Interviewer: What surface does the binder cover? The target is a bacterial MIP18 family-like domain-containing protein, and the binder is a nanobody.

Target sequence: MKLREKIIQRLKEVIDPETLVDVVSMGLIKNLNVTEEGNVSLEFQPSSSVCPLALPLALDIENALKTLSEIRDLSVTIRDHQMAVELNRYLKKERE

Starting nanobody: QVQLQESGGGLVQAGGSLRLSCAASGSTSSIFVMGWYRQAPGKEREFVAGILPLGLTLYADSVKGRFTISRDNDTVYLQMNSLKPEDTAVYYCAAYTWRRGPVGTITAYWGQGTQVTVSS

Modelled complex:
Amino acid sequence: MKLREKIIQRLKEVIDPETLVDVVSMGLIKNLNVTEEGNVSLEFQPSSSVCPLALPLALDIENALKTLSEIRDLSVTIRDHQMAVELNRYLKKERE
Amino acid sequence: QVQLQESGGGLVQAGGSLRLSCAASGSTSSIFVMGWYRQAPGKEREFVAGILPLGLTLYADSVKGRFTISRDNDTVYLQMNSLKPEDTAVYYCAAYTWRRGPVGTITAYWGQGTQVTVSS
């Protein structure tokens, strides 16, 4: 199974607790890019600009993908949210 | 293991004000977010306002400028001013706990709801 497919299957394990549907099936994963070197980037678009769970879901996405040893570098960015700047700053800090 | 108790609902004329309260009890130290949702008859439950970590607050566009969320320890308040008939709904307090892990777990807790009715 190619790394991109492994990423998608792993992300299907991340469930939005309000809908009980995974973040992939809800269409919340945007612009997934995977290089042959294992550099991975994606955007997480919460279901609304006022989603109160944007940060813990973004962290759950990061933590789920960190279990894939083929990923060399991972960047998850929250988009289209009232607090995107503040929340993305927190995400970058947690990546240390 | 979190219990939520709402109060403060009622009947009010348009233009009036109400203040909702929600007291959390039980295992409250893991609460990550507290907030308010509402559900009008025949409609889906919708987000109203929330308090996030670091003192951040969120408001639905339909209530911004009229509603104010605040927190004192484990009690959350929703001050609702300039009420409109469209604000008529059952208002639910929500709290979310988050357990970190390889696949994290977010658990939602809900109050029983308090009716707000705004007459024209």

Designer: It covers a mostly hydrophobic patch of loops and helix, formed by the target's P17, V50, P52, L53, L55, P56, L57 and M83. The acidic E18, D60 and E86 border it. Numbering is sequential along each chain, with no antibody scheme. The structures and binding effects here are all computed, and none is measured.

Interviewer: Each step is compared with the reference, the best design so far. We begin with V33M in CDR1, where valine only grazes target P52. Is the prediction a gain, a loss or a wash?

Designer: A loss. Methionine rests against P52, but the binder's I106 loses contact with target L53. The longer side chain may disturb the fit nearby.

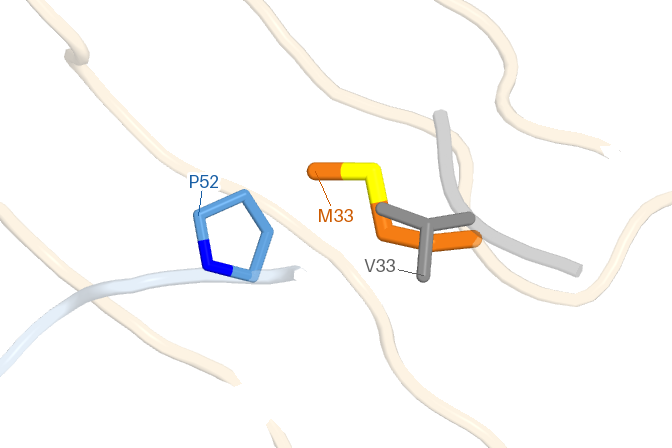
V33M beside target P52, with the old side chain gray, the new one orange and target residues blue. Here and below, any dashes link polar atoms that lie close in one sampled model; the text counts only contacts that most of the models share.

Interviewer: Y96F is in CDR3. The tyrosine hydrogen-bonds to target E18 and lies against L53. Is the variant predicted to bind more strongly?

Designer: No, about equally, so tyrosine stays. Phenylalanine keeps L53 but has no hydroxyl for E18, and binder Y59 loses its backbone hydrogen bond to target Q82. The hydroxyl seems to add little overall.

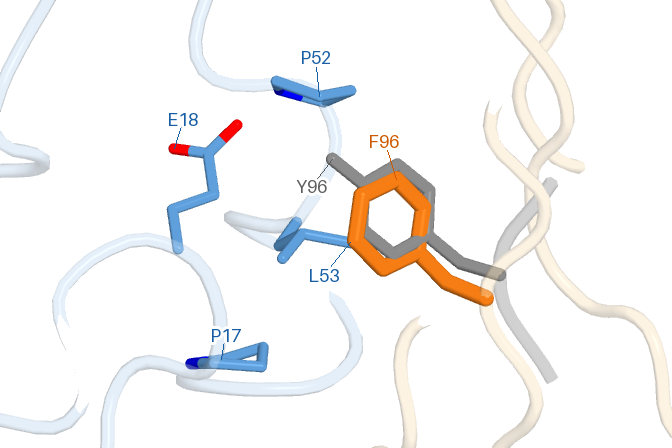
Y96F with target P17, E18, P52 and L53.

Interviewer: Y59F alters the CDR2 residue whose backbone bonds to target Q82. Where does the prediction rank it?

Designer: Level with the reference, which stands. The bond survives, as one might expect when it doesn't involve the side chain.

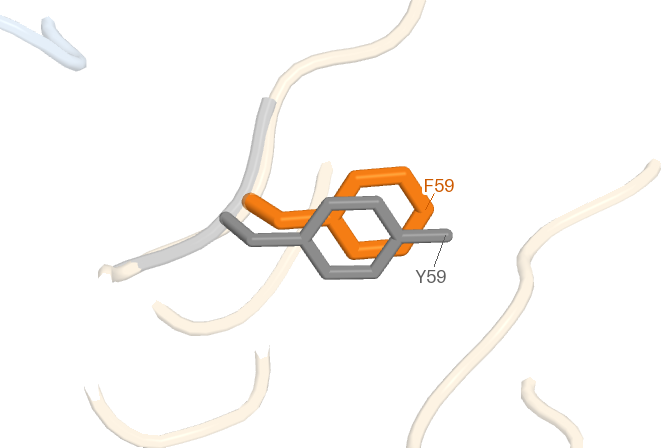
Y59F, with no target residue near enough to draw.

Interviewer: L52V+L56R changes CDR2, where one leucine touches target P52 and the other M83 and E86. Predicted gain, loss or wash?

Designer: A gain, and this becomes the reference. Valine keeps P52, while arginine lies along M83 and forms a salt bridge with E86. Elsewhere, binder L54 picks up target E86, Y96 picks up P17, and F32 trades L55 for L53. Binder L58 and Y59 let go of Q82. Pairing opposite charges plausibly helps, but neither change is tried alone, so they share the credit.

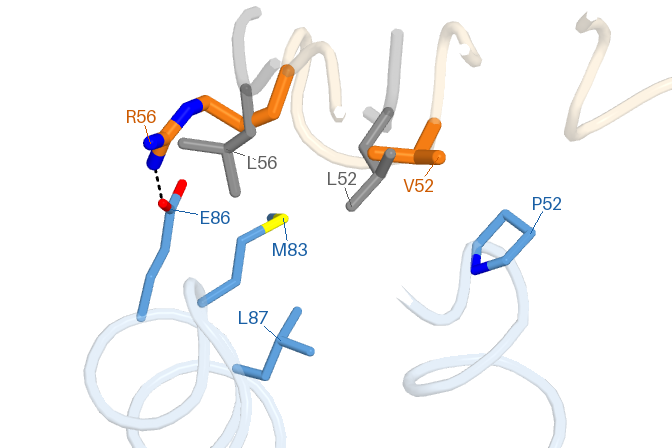
L52V+L56R with target P52, M83, E86 and L87.

Interviewer: Next is Y96R. The tyrosine now rests on target P17 and L53. Is stronger binding expected?

Designer: No, far weaker. Arginine makes a salt bridge with target E18 and keeps L53, but gives up P17. The charge pair probably cannot make up for removing a ring from hydrophobic surroundings.

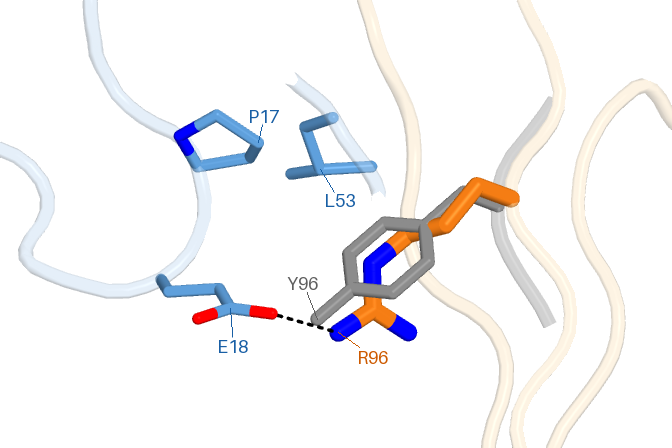
Y96R with target P17, E18 and L53.

Interviewer: L54Y+Y96P replaces a CDR2 leucine touching target E86 and Y90, plus that tyrosine on P17 and L53. How does it rank in predicted binding?

Designer: Far below the reference, with no reliable placement on the target. Tyrosine adds bulk, and proline removes an aromatic ring and constrains the backbone. Either could be responsible.

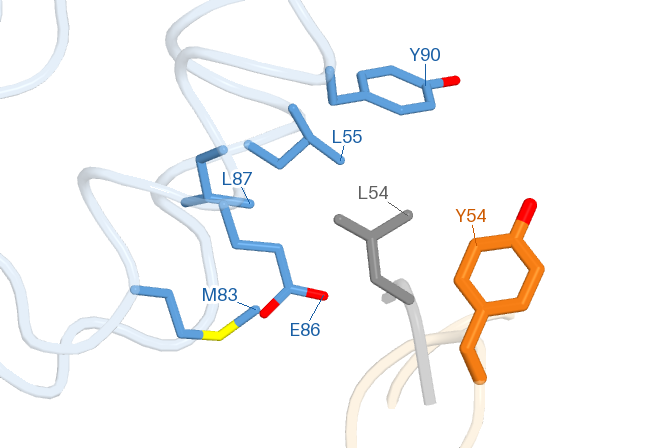
L54Y, with the variant laid onto the earlier design's pose, near target L55, M83, E86, L87 and Y90.

Interviewer: L58W changes the CDR2 leucine that sits against target V50 and M83. Does the prediction show a gain, loss or wash?

Designer: A large loss. Tryptophan keeps both, adds P52 and hydrogen-bonds to the backbone of V50. Binder Y59 and Y96 gain contacts too. But binder Y37, V52 and P53 lose their packing against target E18, P52 and L55, respectively. The big ring may shift the whole fit, so extra contacts need not mean a better design.

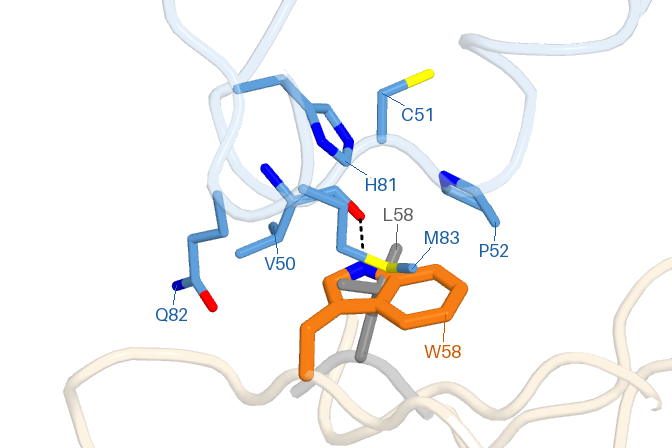
L58W with target V50, C51, P52, H81, Q82 and M83.

Interviewer: Y96N puts asparagine in place of the ring on target P17 and L53. Is that a stronger binder in the prediction?

Designer: No, much weaker, and how it would sit is uncertain. A small polar side chain probably leaves those hydrophobic residues poorly covered.

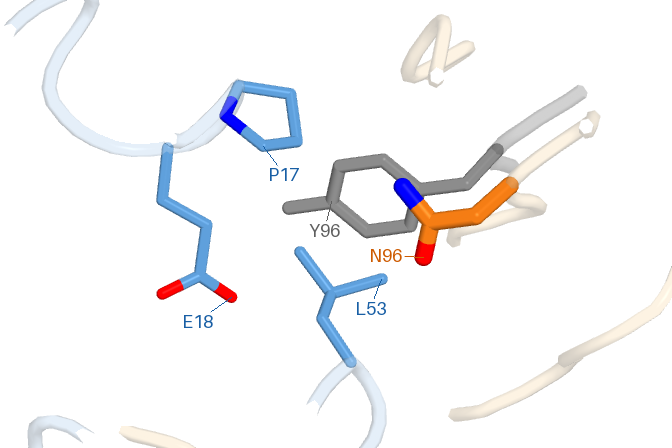
Y96N with target P17, E18 and L53.

Interviewer: G104R adds a side chain in CDR3, where glycine just brushes target D60. What is its predicted rank?

Designer: Level with the reference, so it isn't kept. Arginine only skims target E13 and I15, forming no salt bridge. Binder W98 also loses its packing against D60.

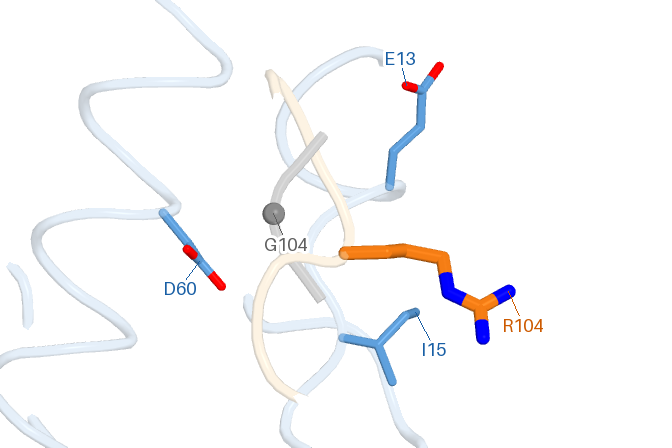
G104R with target E13, I15 and D60.

Interviewer: And G104T, at the same glycine by target D60: a computed gain, loss or wash?

Designer: A wash, and glycine stays. Threonine hardly reaches D60. Binder L54 gains target M83 and L58 gains Q82, while W98 again loses packing against D60. The position seems too peripheral for either change to matter much.

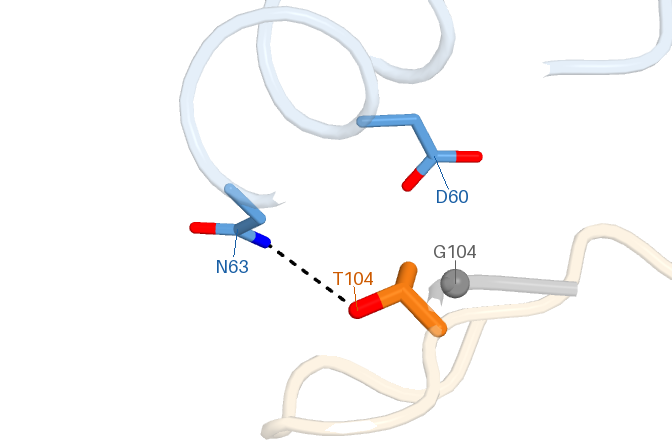
G104T with target D60 and N63.

Interviewer: I106F enlarges the CDR3 residue lying against target P17, P56 and L57. Is it expected to bind more strongly?

Designer: No, more weakly. Phenylalanine touches the same residues, and the backbones of binder G101 and P102 gain hydrogen bonds to target N63 and A64. The contacts don't explain the drop, though a flat ring may fit less well than a branched chain.

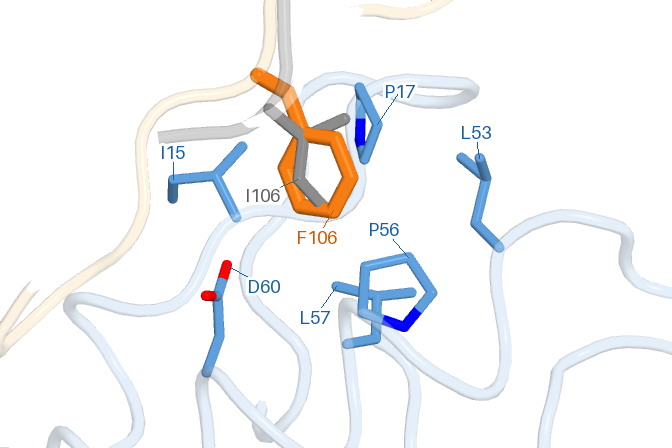
I106F with target I15, P17, L53, P56, L57 and D60.

Interviewer: Y96F comes up again, now alongside L52V+L56R, with tyrosine resting on target P17 and L53. Where does the prediction place it?

Designer: Above the reference, so it is carried forward. Phenylalanine keeps both contacts and also lies against E18. Tyrosine shows no steady hydrogen bond to E18 in this background, so shedding a hydroxyl without a partner may help. The same change was neutral earlier, which shows how much context can matter.

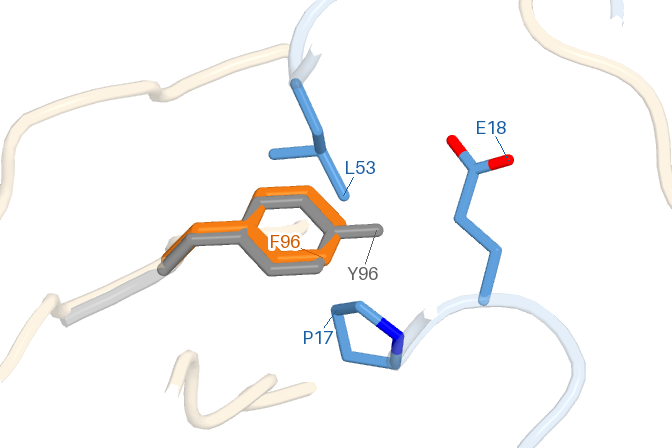
Y96F with target P17, E18 and L53.

Interviewer: F96W+G104L enlarges both the ring on target P17, E18 and L53 and the glycine near D60. Predicted gain, loss or wash?

Designer: A large loss. Tryptophan keeps the ring's partners and leucine presses against D60, but binder W98 loses its hydrogen bond to D60. Crowding is plausible, though it can't be pinned on either change.

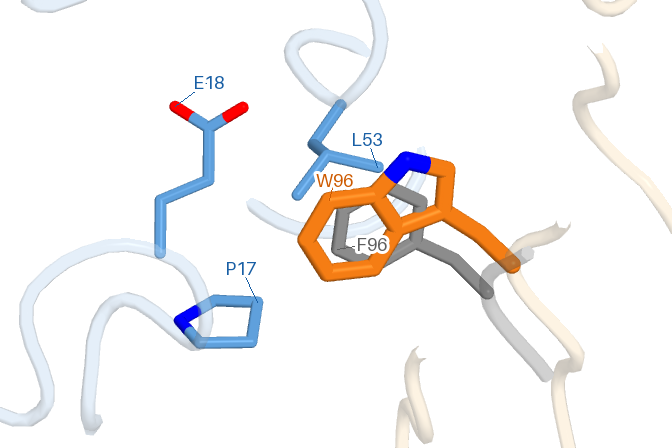
F96W with target P17, E18 and L53.

Interviewer: T57Q+L58D is in CDR2. The threonine has no consistent contact, and the leucine touches target V50, Q82 and M83. Is stronger binding predicted?

Designer: No, far weaker, with no dependable binding position. A charge against V50 and M83 is the likelier problem, but the glutamine's part is unknown.

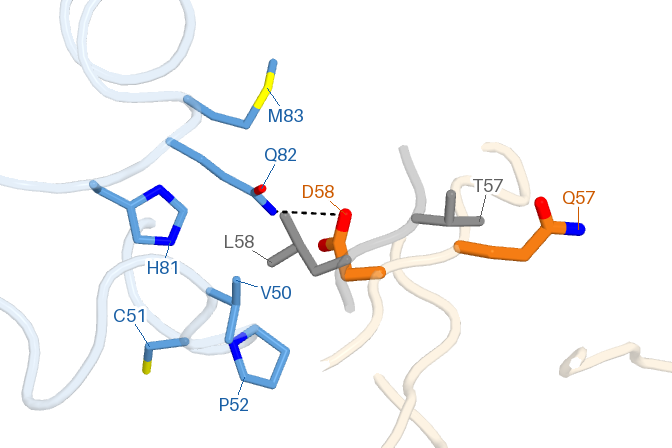
T57Q+L58D with target V50, C51, P52, H81, Q82 and M83.

Interviewer: F96D replaces the ring against target P17, E18 and L53. How is it expected to rank?

Designer: Far below the reference, and the modelled complex is unreliable. Aspartate removes hydrophobic surface and would bring a negative charge near E18, both probably costly.

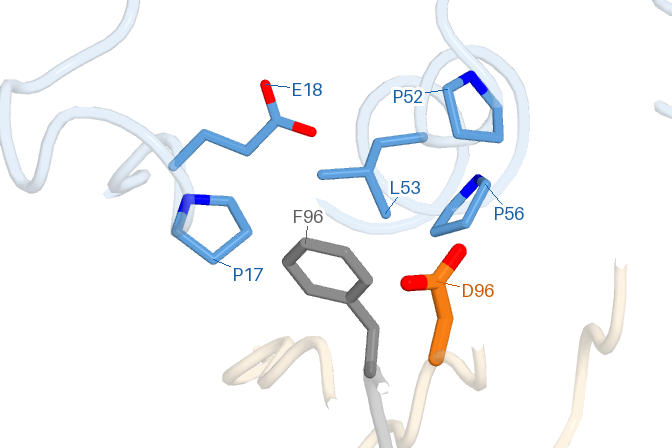
F96D with target P17, E18, P52, L53 and P56.

Interviewer: P102S changes a CDR3 proline that lightly brushes target N63, A64 and T67. Gain, loss or wash in the prediction?

Designer: A wash, so proline stays. Serine makes only glancing contact with target D60 and N63. This part of the loop appears to contribute little.

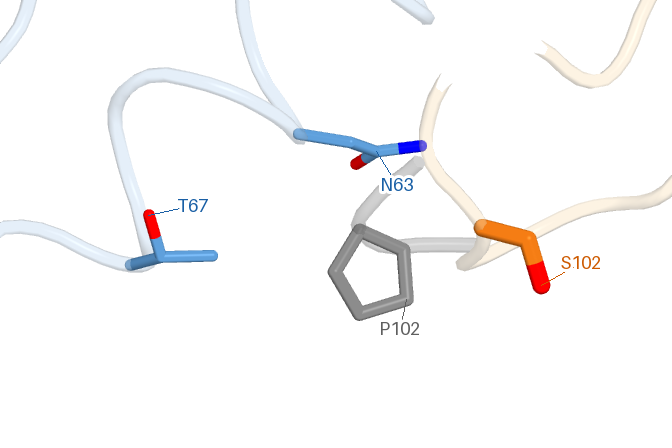
P102S with target N63 and T67.

Interviewer: F32L is in CDR1, where the ring lies on target L53 and P56. Is it predicted to be a stronger binder?

Designer: Yes, stronger, and it becomes the reference. Leucine keeps P56 and gives up L53. The contacts alone don't account for the gain, but a smaller hydrophobic side chain may settle more easily here.

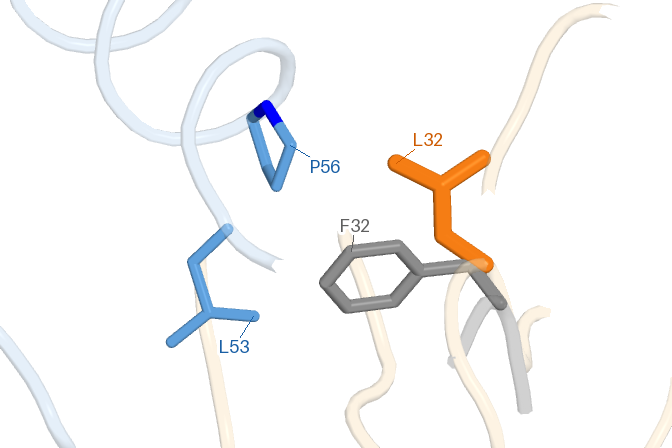
F32L with target L53 and P56.

Interviewer: I106W replaces the isoleucine on target P17, P56 and L57. What rank does the prediction give it?

Designer: Far below the reference. Tryptophan keeps P17 and P56, trades L57 for L53 and hydrogen-bonds to D60. Binder W98 gains packing against D60, while V52 loses target M83. Taken with I106F, this suggests the site has limited room for a ring.

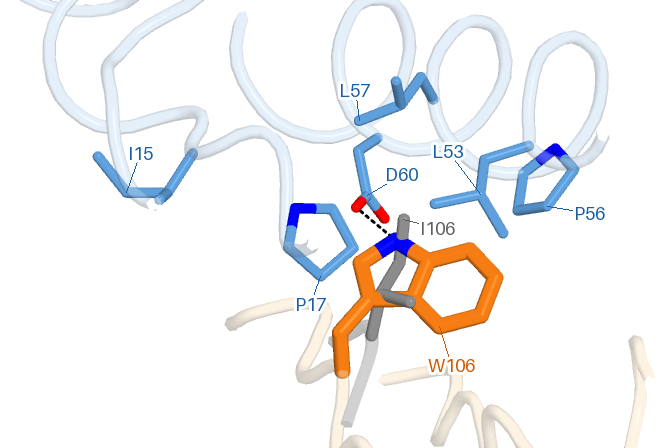
I106W with target I15, P17, L53, P56, L57 and D60.

Interviewer: L58K+V103Y changes the leucine on target V50, Q82 and M83, and a CDR3 valine that just reaches E13. Computed gain, loss or wash?

Designer: A large loss, with no trustworthy arrangement of the complex. Lysine's charge probably suits that hydrophobic spot poorly, though the tyrosine could contribute.

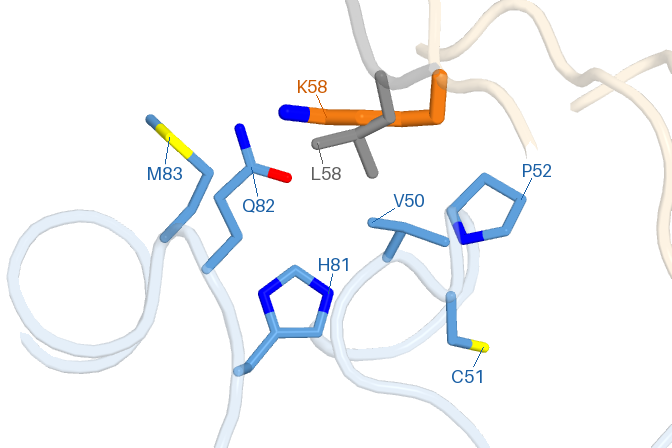
L58K with target V50, C51, P52, H81, Q82 and M83.

Interviewer: Which design comes out best overall?

Designer: The one carrying F32L+L52V+L56R+Y96F. Its predicted binding is far better than the start's, and its interface is modelled with confidence.

Final sequence: QVQLQESGGGLVQAGGSLRLSCAASGSTSSILVMGWYRQAPGKEREFVAGIVPLGRTLYADSVKGRFTISRDNDTVYLQMNSLKPEDTAVYYCAAFTWRRGPVGTITAYWGQGTQVTVSS

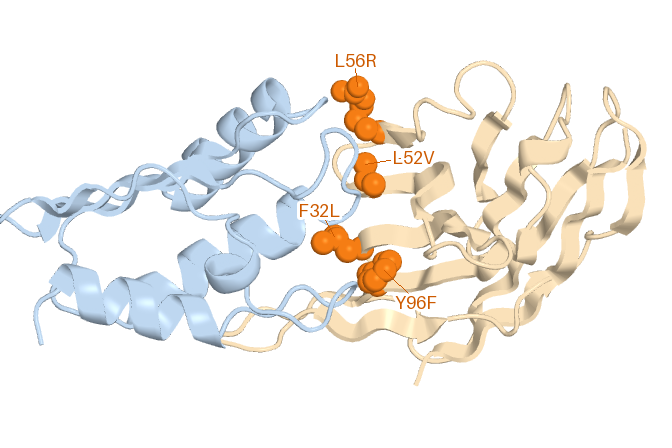
The final complex, with the target pale blue, the binder pale orange and side chains that differ from the start as orange spheres.

Interviewer: So what does this target want from a binder?

Designer: The predictions favor modestly sized hydrophobic side chains over the central patch. That means binder L32 on target P56, V33 on P52 and L53, V52 on P52 and M83, L58 on V50 and M83, and I106 on P17, P56 and L57. At binder position 96 they favor a plain phenyl ring against target P17 and L53. Framework F47 covers target V50 and P52, and CDR3's W98 covers P56 and L59, though neither is varied here.

Polar partners sit at the acidic rim. Binder R56, which arrives together with V52, pairs with target E86. Binder Y37 hydrogen-bonds to E18, and W98 and T105 to D60. Single changes at binder positions 59, 102 and 104 make little predicted difference.

The predictions argue against extra bulk at binder positions 33, 58 and 106, and against charged or small polar residues at 96. Charge at 58 also looks unfavorable, though it appears only in paired changes. Above all, they favor preserving the hydrophobic fit over adding a hydrogen bond or salt bridge that disturbs it.